Antibody mutations at the surface of an ArsR family regulator

An arginine on a target loop sits at the heart of this site, surrounded by side chains and backbone of the antibody's light chain. The target is an ArsR family DNA-binding transcriptional regulator from Alphaproteobacteria, and the binder is an antibody Fv.

Target sequence: MSSADTEKTVEQLSALAQTTRLAVFRMLVQAGPTGMAAGQIGERLGVAKNTLSSHLSVLQHAGLIGRRRDGRNLIYGVRIDEVAGLIRVLVQDCCGGHPEVCAPIRDLTPTD

Starting design: VH: QVQLQESGPGLVKPSQTLSLTCSFSGFSLSTPWVLWGWIRQPSGKGLEWLAYIDSKGSTYYNPSLKSRLTISKDTSKNQVSLKITSVTAADTAVYFCARVDDWRIDYWGQGTLVTVSS VL: DIQMTQSTSSLSASVGDRVTITCRASQRISRRLAWYQQKPGKAVKLLIYYASRLQSGVPSRFSGSGSGTDYTLTISSLQQEDFATYFCQQYHDFDTTFGQGTKLEIK

Predicted complex (target, then binder):
Amino acid sequence: MSSADTEKTVEQLSALAQTTRLAVFRMLVQAGPTGMAAGQIGERLGVAKNTLSSHLSVLQHAGLIGRRRDGRNLIYGVRIDEVAGLIRVLVQDCCGGHPEVCAPIRDLTPTD
Amino acid sequence: QVQLQESGPGLVKPSQTLSLTCSFSGFSLSTPWVLWGWIRQPSGKGLEWLAYIDSKGSTYYNPSLKSRLTISKDTSKNQVSLKITSVTAADTAVYFCARVDDWRIDYWGQGTLVTVSS
Amino acid sequence: DIQMTQSTSSLSASVGDRVTITCRASQRISRRLAWYQQKPGKAVKLLIYYASRLQSGVPSRFSGSGSGTDYTLTISSLQQEDFATYFCQQYHDFDTTFGQGTKLEIK
Repeated sequence: MSSADTEKTVEQLSALAQTTRLAVFRMLVQAGPTGMAAGQIGERLGVAKNTLSSHLSVLQHAGLIGRRRDGRNLIYGVRIDEVAGLIRVLVQDCCGGHPEVCAPIRDLTPTD
Repeated sequence: QVQLQESGPGLVKPSQTLSLTCSFSGFSLSTPWVLWGWIRQPSGKGLEWLAYIDSKGSTYYNPSLKSRLTISKDTSKNQVSLKITSVTAADTAVYFCARVDDWRIDYWGQGTLVTVSS
Repeated sequence: DIQMTQSTSSLSASVGDRVTITCRASQRISRRLAWYQQKPGKAVKLLIYYASRLQSGVPSRFSGSGSGTDYTLTISSLQQEDFATYFCQQYHDFDTTFGQGTKLEIK
């Protein structure tokens, strides 16, 4: 794994290492490509607008989520290739050559 | 192996609806998290994305054009279609269909020219 | 919208030259930048994504670099088939935008 890929992975893990950001991320994964408006995210999580905006910015600059405009709303969604890449690093590179650890996970993931 | 082929009218009169179809081969429109759609290039000008559609049928429109655009798919025919209403000369362009992976266009069609003229 | 600017619209070069094409974003785009090659009558080709990652099947003479707002595409030794129009794309926002293109012409 290159130095740039390591730096990207660390940034993405750091972005997820916070309670609100992890909750946002999980909601957006479940929402799929459609995503969710910032207002909906804030309402569901009970998070103030300014605080949520800061968290969304961290997730977006790490490359885990993106945004689009739909009328008056900003809609946030996951970047699936980035998420898949991060999971791949954790599973394939970090399992240390123990197939018994990774075998059950392979049944849960799509073939690349 | 993925092939994208645009089909369009060539010439459309002002105020009419422009209809385009893209046929895909070598790939399924049901693949999760991949987007399919349209980009255009007016003569001598830059590229402008128009609309994408995902495997679940969710639609994504360029906000500046949203009121005039409709994108749809027919999974059984492996086709994606775009309609642009109330066309003007400004809609004269080469129209490309596209496959989009992680918001990058990894496959483009060859393009089809549509001219809006009386 | 994030504006993408390619300040050079046309560039003349000879086979064997090292060529650099630039692209500037109106704000930081977290290296979510792609480069495309367009030739008349041919399908557009993705060359580079994530600012510096080479798309499969693209010759290694193509490379990309940059961060923040400033990005470059470099062709280390220009070949005859490389005369084309090149444009960048930001995908930091899902409302993606493109540069106007830089046409690379034979000298």

Every structure and effect on binding here is computed rather than measured, reflecting how a model judges the interface. Numbering is sequential along each chain shown, with H: marking the heavy chain, L: the light chain and no prefix the target. Each mutant is built on and compared with the reference, the best design so far, which at first is the starting design.

1. What happens when H:Tyr60Phe in CDR-H2 joins L:Phe94Trp in CDR-L3? The pair is predicted to be deleterious, and the reference stays. Lacking a hydroxyl, H:Phe60 still rests against Arg68 but loses hydrogen bonding to the backbone of Pro33 and Thr34. L:Trp94 keeps Gly66, Gly77 and Arg79, yet gives up packing against Arg67 and Arg68 and the backbone hydrogen bond with Arg67. H:Asp54 gains a hydrogen bond to Thr34, while L:Tyr91 loses its bond to Arg79. The larger ring may fit poorly against the target's strand.

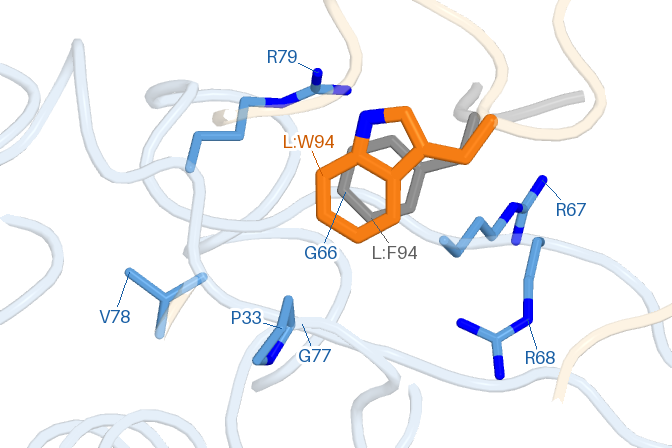
L:Phe94Trp near Gly66, Arg67, Arg68 and Arg79, with the old side chain gray, the new one orange and target residues blue. Dashes in these pictures mark polar contacts in a single prediction; the text follows the consensus of the predictions, so the two can differ.

2. How do H:Tyr60Asn, H:Arg104Leu and L:Phe94Ile fare together? They are predicted to be strongly deleterious. Leucine cannot keep the salt bridge from H:Arg104 in CDR-H3 to Asp81, and the other mutations remove aromatic rings that lie against Arg68. The mutant cannot be placed reliably on the target, so these losses are inferred from chemistry.

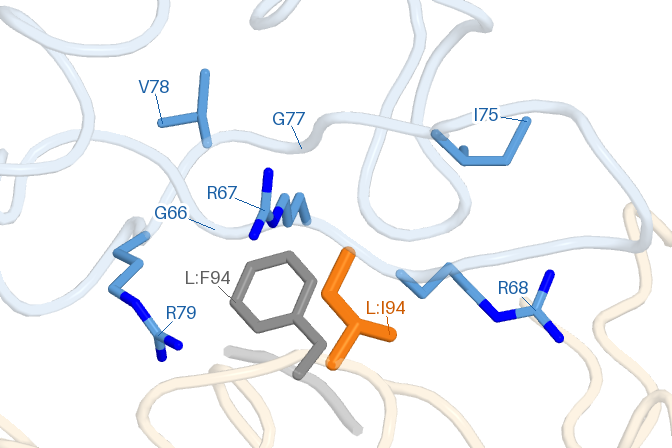
L:Phe94Ile among Gly66, Arg67, Arg68, Gly77 and Arg79.

3. What comes of L:Tyr91Glu and L:His92Tyr, neighbors in CDR-L3? This mutant is predicted to be beneficial and becomes the reference. Both positions still hydrogen-bond to Arg79 through their backbone, which needs no particular side chain. L:Tyr92 adds packing and a backbone hydrogen bond to Gln60, a possible source of the gain. That gain comes even though Asp81 loses its salt bridge with H:Arg104 and now has the like-charged H:Asp101 nearby.

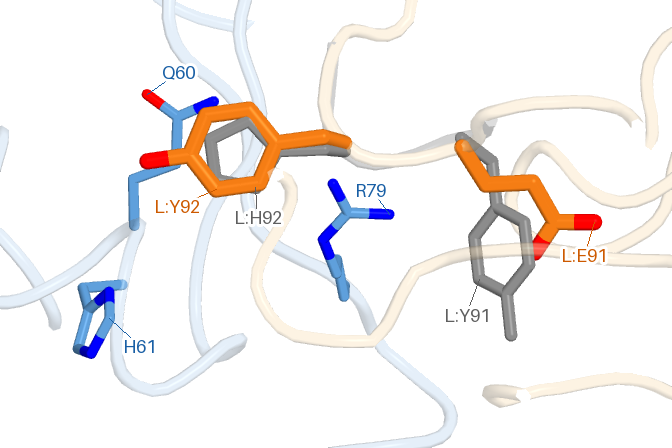
L:Tyr91Glu and L:His92Tyr beside Gln60, His61 and Arg79.

4. What is the effect of H:Asp102Glu, L:Tyr92Thr and L:Asp95Arg? The prediction is strongly deleterious. In CDR-H3, H:Asp102 fits against Arg79, Ile80 and Asp81 and hydrogen-bonds to the backbone there, a geometry the longer glutamate may miss. Threonine removes the ring beside Gln60, and replacing L:Asp95, which bonds to the Arg69 backbone, would bring positive charge next to Arg68. No dependable complex emerges to test these ideas.

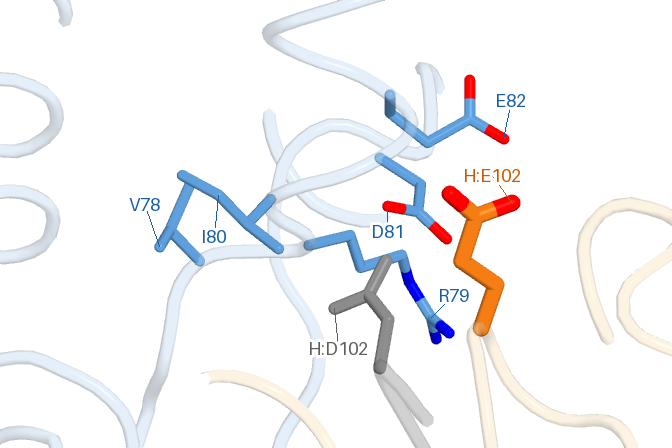
H:Asp102Glu overlaid on the reference pose, with Arg79, Ile80 and Asp81.

5. How does the design respond to L:Arg28Thr in CDR-L1 and L:Asp93Trp in CDR-L3? These are predicted to be highly deleterious. L:Arg28 has no lasting contact with the target, whereas L:Asp93 forms a salt bridge with Arg67 and a hydrogen bond to Gln60. Trading that small acid for a bulky neutral ring is the likelier cause, though the mutant's placement is uncertain.

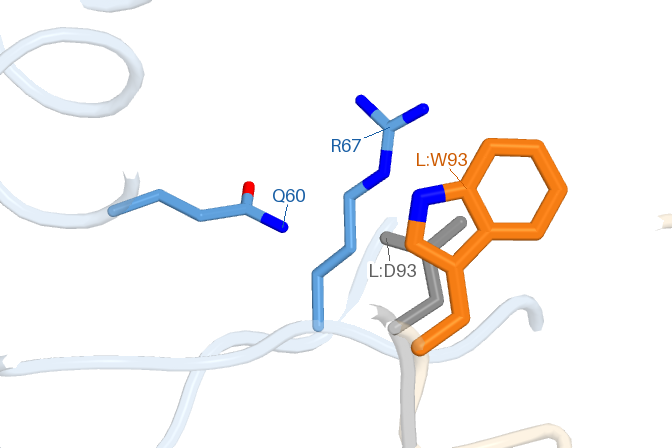
L:Asp93Trp with Gln60 and Arg67.

6. What about L:Asp93Thr with L:Phe94Tyr? A strongly deleterious effect is predicted, with no clear binding arrangement. Threonine lacks the charge that pairs L:Asp93 with Arg67. Tyrosine adds a hydroxyl to a ring lying against Gly66 and Gly77, where there may be little room for it.

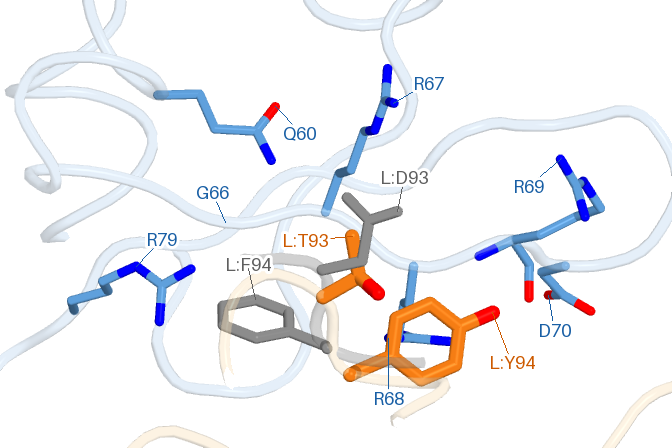
L:Asp93Thr and L:Phe94Tyr overlaid on the reference pose, near Gln60, Gly66, Arg67 and Arg79.

7. Where do H:Asp102Tyr and L:Asp95Leu lead? Together they are predicted to be severely deleterious. Both aspartates hydrogen-bond to target backbone, H:Asp102 at Ile80 and Asp81 and L:Asp95 at Arg69. Leucine's side chain cannot do this, and tyrosine is probably too long to do it in the same place. The mutant's own contacts remain unresolved.

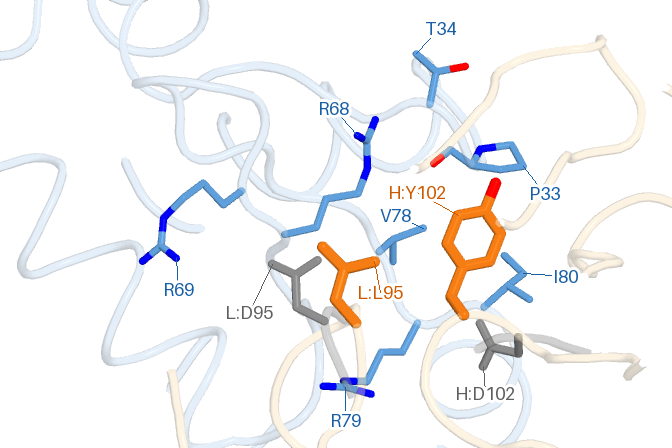
H:Asp102Tyr and L:Asp95Leu laid onto the reference pose, with Arg68, Arg69, Arg79 and Ile80.

8. What follows from H:Tyr60Asn, H:Asp102Ala and L:Arg32Lys? This combination is predicted to be strongly deleterious and yields no trustworthy complex. Asparagine offers Arg68 less surface than H:Tyr60 does, and alanine removes the hydrogen-bonding group of H:Asp102. Lysine keeps the charge of L:Arg32 in CDR-L1, but lacks the flat guanidinium that may help it lie against Arg79 while pairing with Glu82.

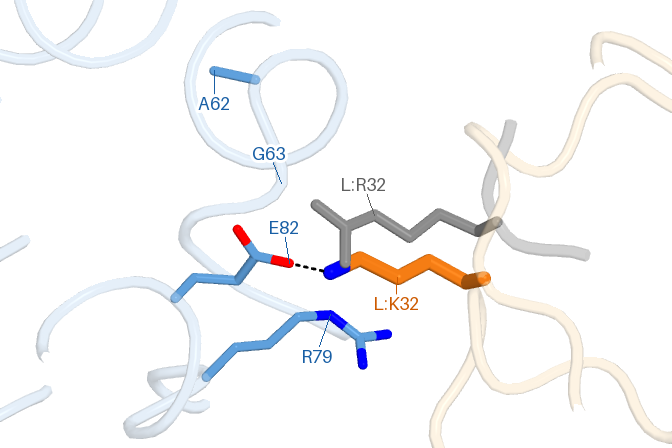
L:Arg32Lys near Gly63, Arg79 and Glu82.

9. How do L:Arg32Leu and, in CDR-L2, L:Arg53Lys compare with the reference? They are predicted to be markedly deleterious. L:Leu32 still touches Arg79 and removes a positive charge near Arg79 and Lys8, but loses both packing and the salt bridge with Glu82. L:Lys53 loses the salt bridge to Asp5 while staying near the like-charged Lys8. L:Tyr50 gains contact with Glu82, apparently too little to offset the lost polar interactions.

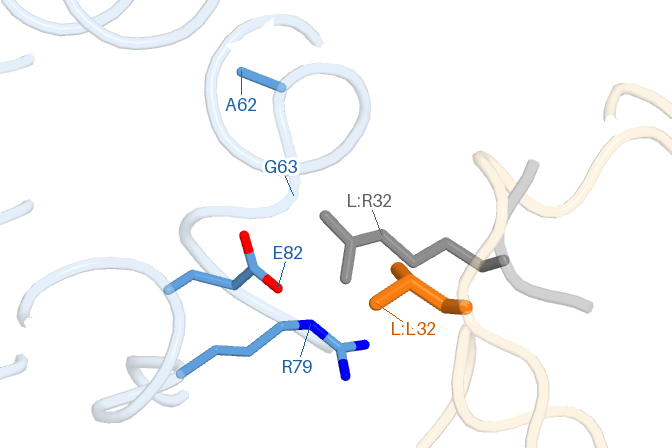
L:Arg32Leu beside Ala62, Gly63, Arg79 and Glu82.

10. What do H:Trp33Val, L:Arg28Gln and L:Asp93Trp do? The mutant is predicted to be strongly deleterious, and its position on the target is unclear. H:Trp33 in CDR-H1 covers a nonpolar patch of Gly32, Pro33, Val78 and Ile80, which valine is probably too small to span. L:Arg28 has no stable contact to lose, but the acid that pairs with Arg67 is again removed.

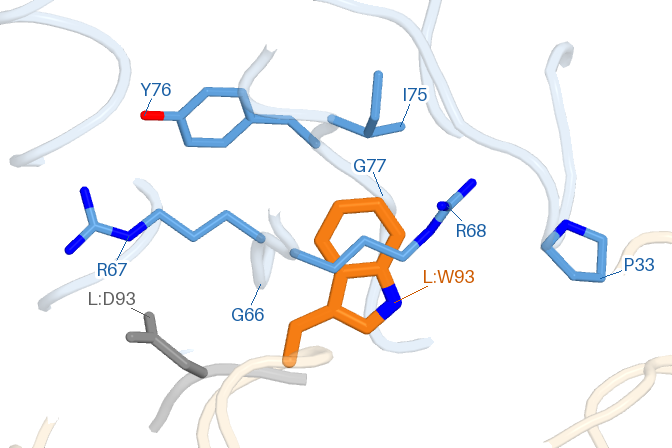
L:Asp93Trp overlaid on the reference pose, with Gly66, Arg67, Arg68 and Gly77.

11. What results from H:Tyr60Asn, H:Trp103Glu and L:Tyr92Trp? A large deleterious effect is predicted. The mutations shrink the side chain against Arg68, enlarge the one against Gln60, and put a charge in CDR-H3 where H:Trp103 only grazes Pro33 and Arg68. That tryptophan might support the antibody's own loops, but without a reliable structure the cause stays open.

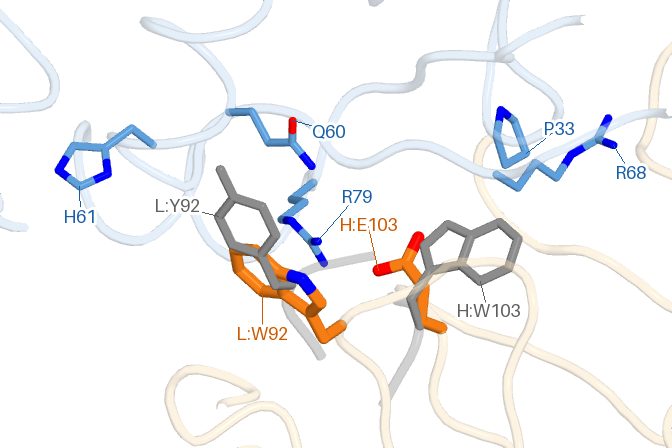
L:Tyr92Trp and H:Trp103Glu with Pro33, Gln60, Arg68 and Arg79.

12. How does a mutant carrying H:Ser58Thr, L:Tyr92Phe and L:Asp93Gly fare? It is predicted to be highly deleterious, with no settled placement. H:Ser58 in CDR-H2 merely brushes Thr34, and phenylalanine retains a ring to offer Gln60. Glycine is the more drastic change, since it deletes the side chain that engages Gln60 and Arg67 and may loosen CDR-L3.

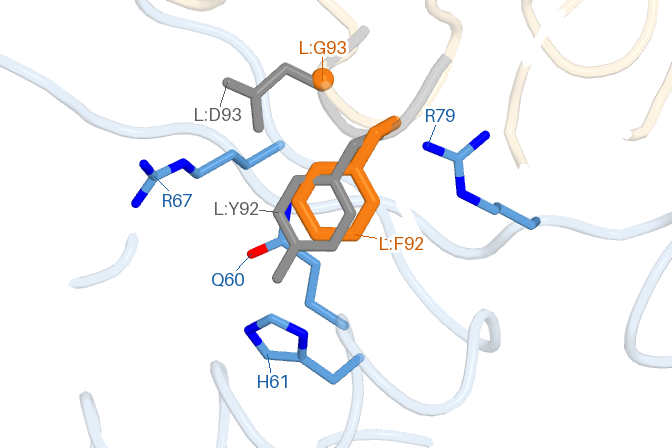
L:Tyr92Phe and L:Asp93Gly near Gln60, His61, Arg67 and Arg79.

13. What happens with H:Trp33Gly, L:Ser30Asn and L:Tyr92His? These are predicted to be severely deleterious. L:Ser30 in CDR-L1 touches His61 and L:Tyr92 touches Gln60, so both contacts could shift. The greater loss is plausibly the tryptophan, as glycine leaves no side chain to cover Pro33, Val78 and Ile80. The modelled complex is too uncertain to confirm this.

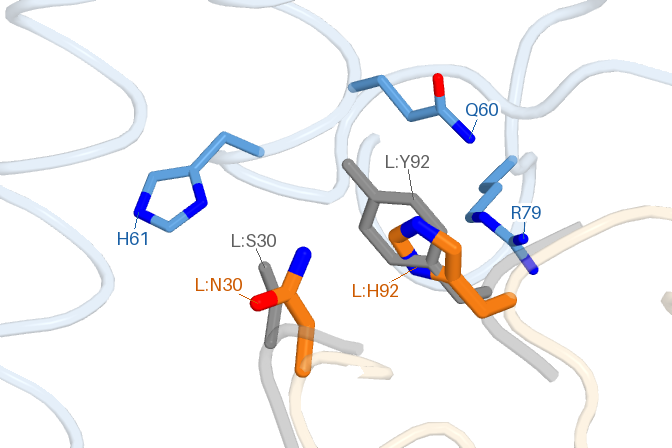
L:Tyr92His and L:Ser30Asn beside Gln60, His61 and Arg79.

14. What is the outcome of H:Trp33Tyr, L:Tyr92Leu and L:Phe94Tyr? Strongly deleterious is the prediction, and the new contacts cannot be read with confidence. Tyrosine would bring a hydroxyl both to the patch around Ile80 and to the surface at Gly66 and Gly77, while leucine removes the ring beside Gln60. Aromatic character alone may not suffice at H:Trp33 or L:Phe94.

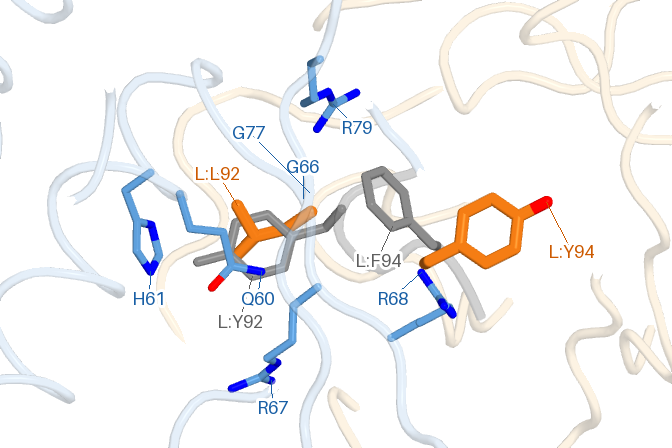
L:Phe94Tyr and L:Tyr92Leu among Gln60, Gly66, Arg67, Gly77 and Arg79.

15. How do H:Ser30Thr, H:Tyr60Val and L:Arg32Tyr affect the design? They are predicted to be beneficial, and all enter the reference. L:Tyr32 keeps the packing against Arg79 and Glu82, swaps the Glu82 salt bridge for a hydrogen bond, and removes positive charge near Lys8 and Arg79. Unlike leucine, it may thus relieve repulsion while still engaging Glu82. H:Val60 touches Thr34 as well as Arg68, while H:Thr30 in CDR-H1, like the serine, makes no consistent contact. Elsewhere H:Trp33 reaches Val29, H:Leu35 meets Pro33 and H:Asp54 meets Thr34, suggesting a closer heavy-chain fit. L:Arg53 loses its salt bridge to Asp5, and L:Tyr92 lets go of Gln60. No single mutation can be given the credit.

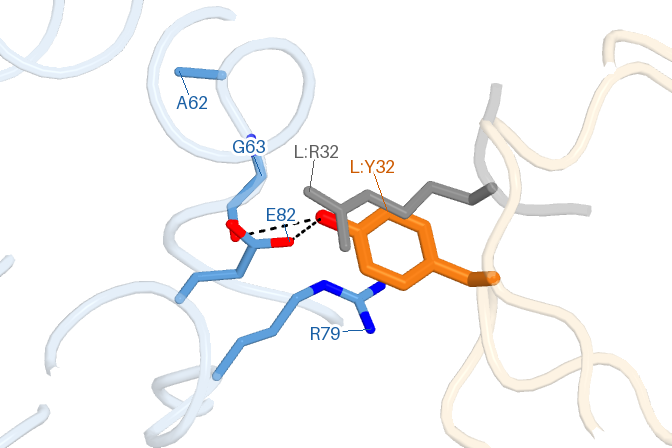
L:Arg32Tyr with Ala62, Gly63, Arg79 and Glu82.

16. What if L:Glu91Tyr and L:Tyr92His restore the starting residues there? The reversal is predicted to be beneficial and becomes the reference. Both positions keep their backbone hydrogen bonds to Arg79, while H:Asp102 loses its bond to the Asp81 backbone and H:Trp103 its contact with Arg68. These contacts do not explain the gain. Since the opposite swap is favored in mutant 3, the preference seems to depend on the surrounding residues, and here L:Tyr92 has already lost Gln60.

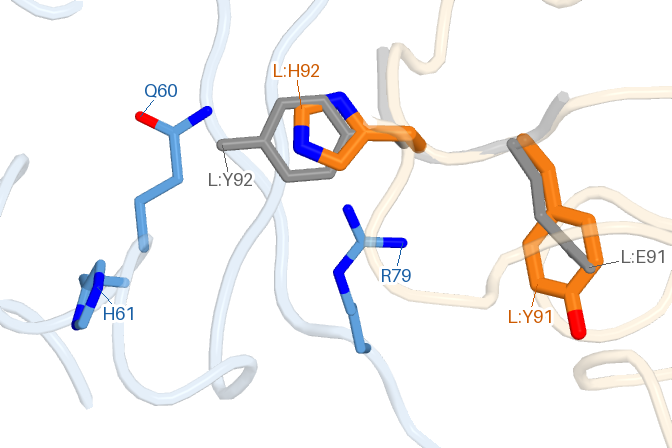
L:Glu91Tyr and L:Tyr92His near Gln60, His61 and Arg79.

17. What comes of H:Asp54Tyr, H:Val60Leu and L:Tyr32Gln? The set is predicted to be strongly deleterious, leaving the reference unchanged. H:Asp54 and H:Val60 in CDR-H2 both sit against Thr34, where larger side chains may disturb the fit. Glutamine could still hydrogen-bond to Glu82 but has no ring to lay against Arg79. With no credible complex, both explanations are tentative.

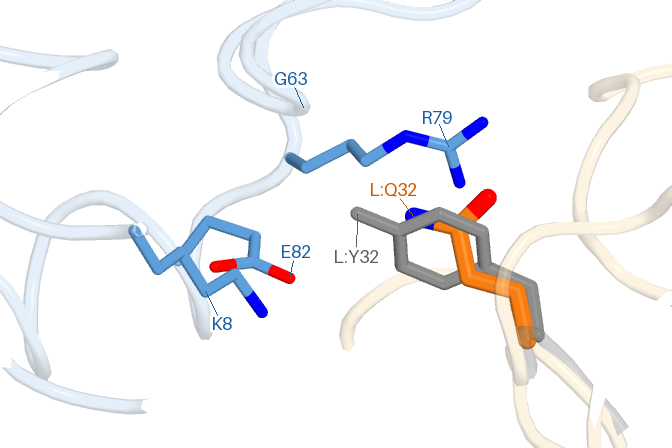
L:Tyr32Gln laid onto the reference pose, with Lys8, Gly63, Arg79 and Glu82.

The best design overall is mutant 16: VH: QVQLQESGPGLVKPSQTLSLTCSFSGFSLTTPWVLWGWIRQPSGKGLEWLAYIDSKGSTVYNPSLKSRLTISKDTSKNQVSLKITSVTAADTAVYFCARVDDWRIDYWGQGTLVTVSS VL: DIQMTQSTSSLSASVGDRVTITCRASQRISRYLAWYQQKPGKAVKLLIYYASRLQSGVPSRFSGSGSGTDYTLTISSLQQEDFATYFCQQYHDFDTTFGQGTKLEIK

It differs from the start only by H:Ser30Thr, H:Tyr60Val and L:Arg32Tyr. Together these are predicted to be strongly beneficial, and the interface is modelled with confidence.

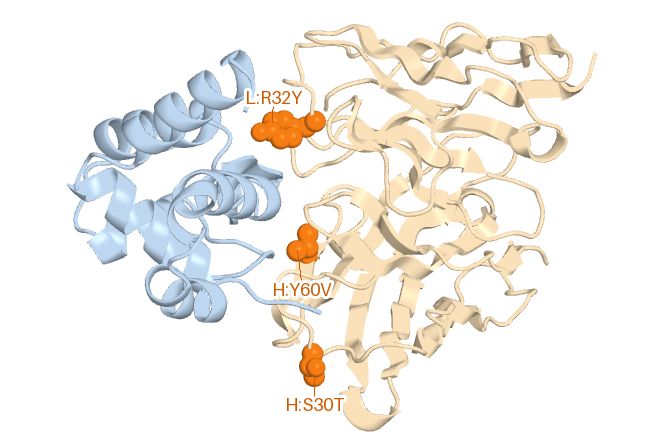
The whole final complex, with the target pale blue, the binder pale orange and side chains that differ from the start as orange spheres.

Against this target, the predictions favor aromatic anchors: tryptophan at H:33 over Pro33, Val78 and Ile80, and phenylalanine at L:94 along the strand from Gly66 to Arg68. They also favor a combination of neutral, hydrogen-bonding tyrosine at L:32, beside Arg79 and Glu82, and compact valine at H:60, beside Thr34 and Arg68. L:91 and L:92 hold Arg79 through their backbone, so their preferred side chains vary with context. Short aspartates suit H:102 and L:95, where they bond to target backbone. Aspartate also looks worth keeping at L:93, although its Arg67 salt bridge is not among the final contacts.

The predictions disfavor resizing the aromatic anchors or adding hydroxyls to them, replacing those aspartates, and leaving Glu82 without a polar partner. Because every mutant combines mutations, these cautions are firmer for the combinations than for any one position.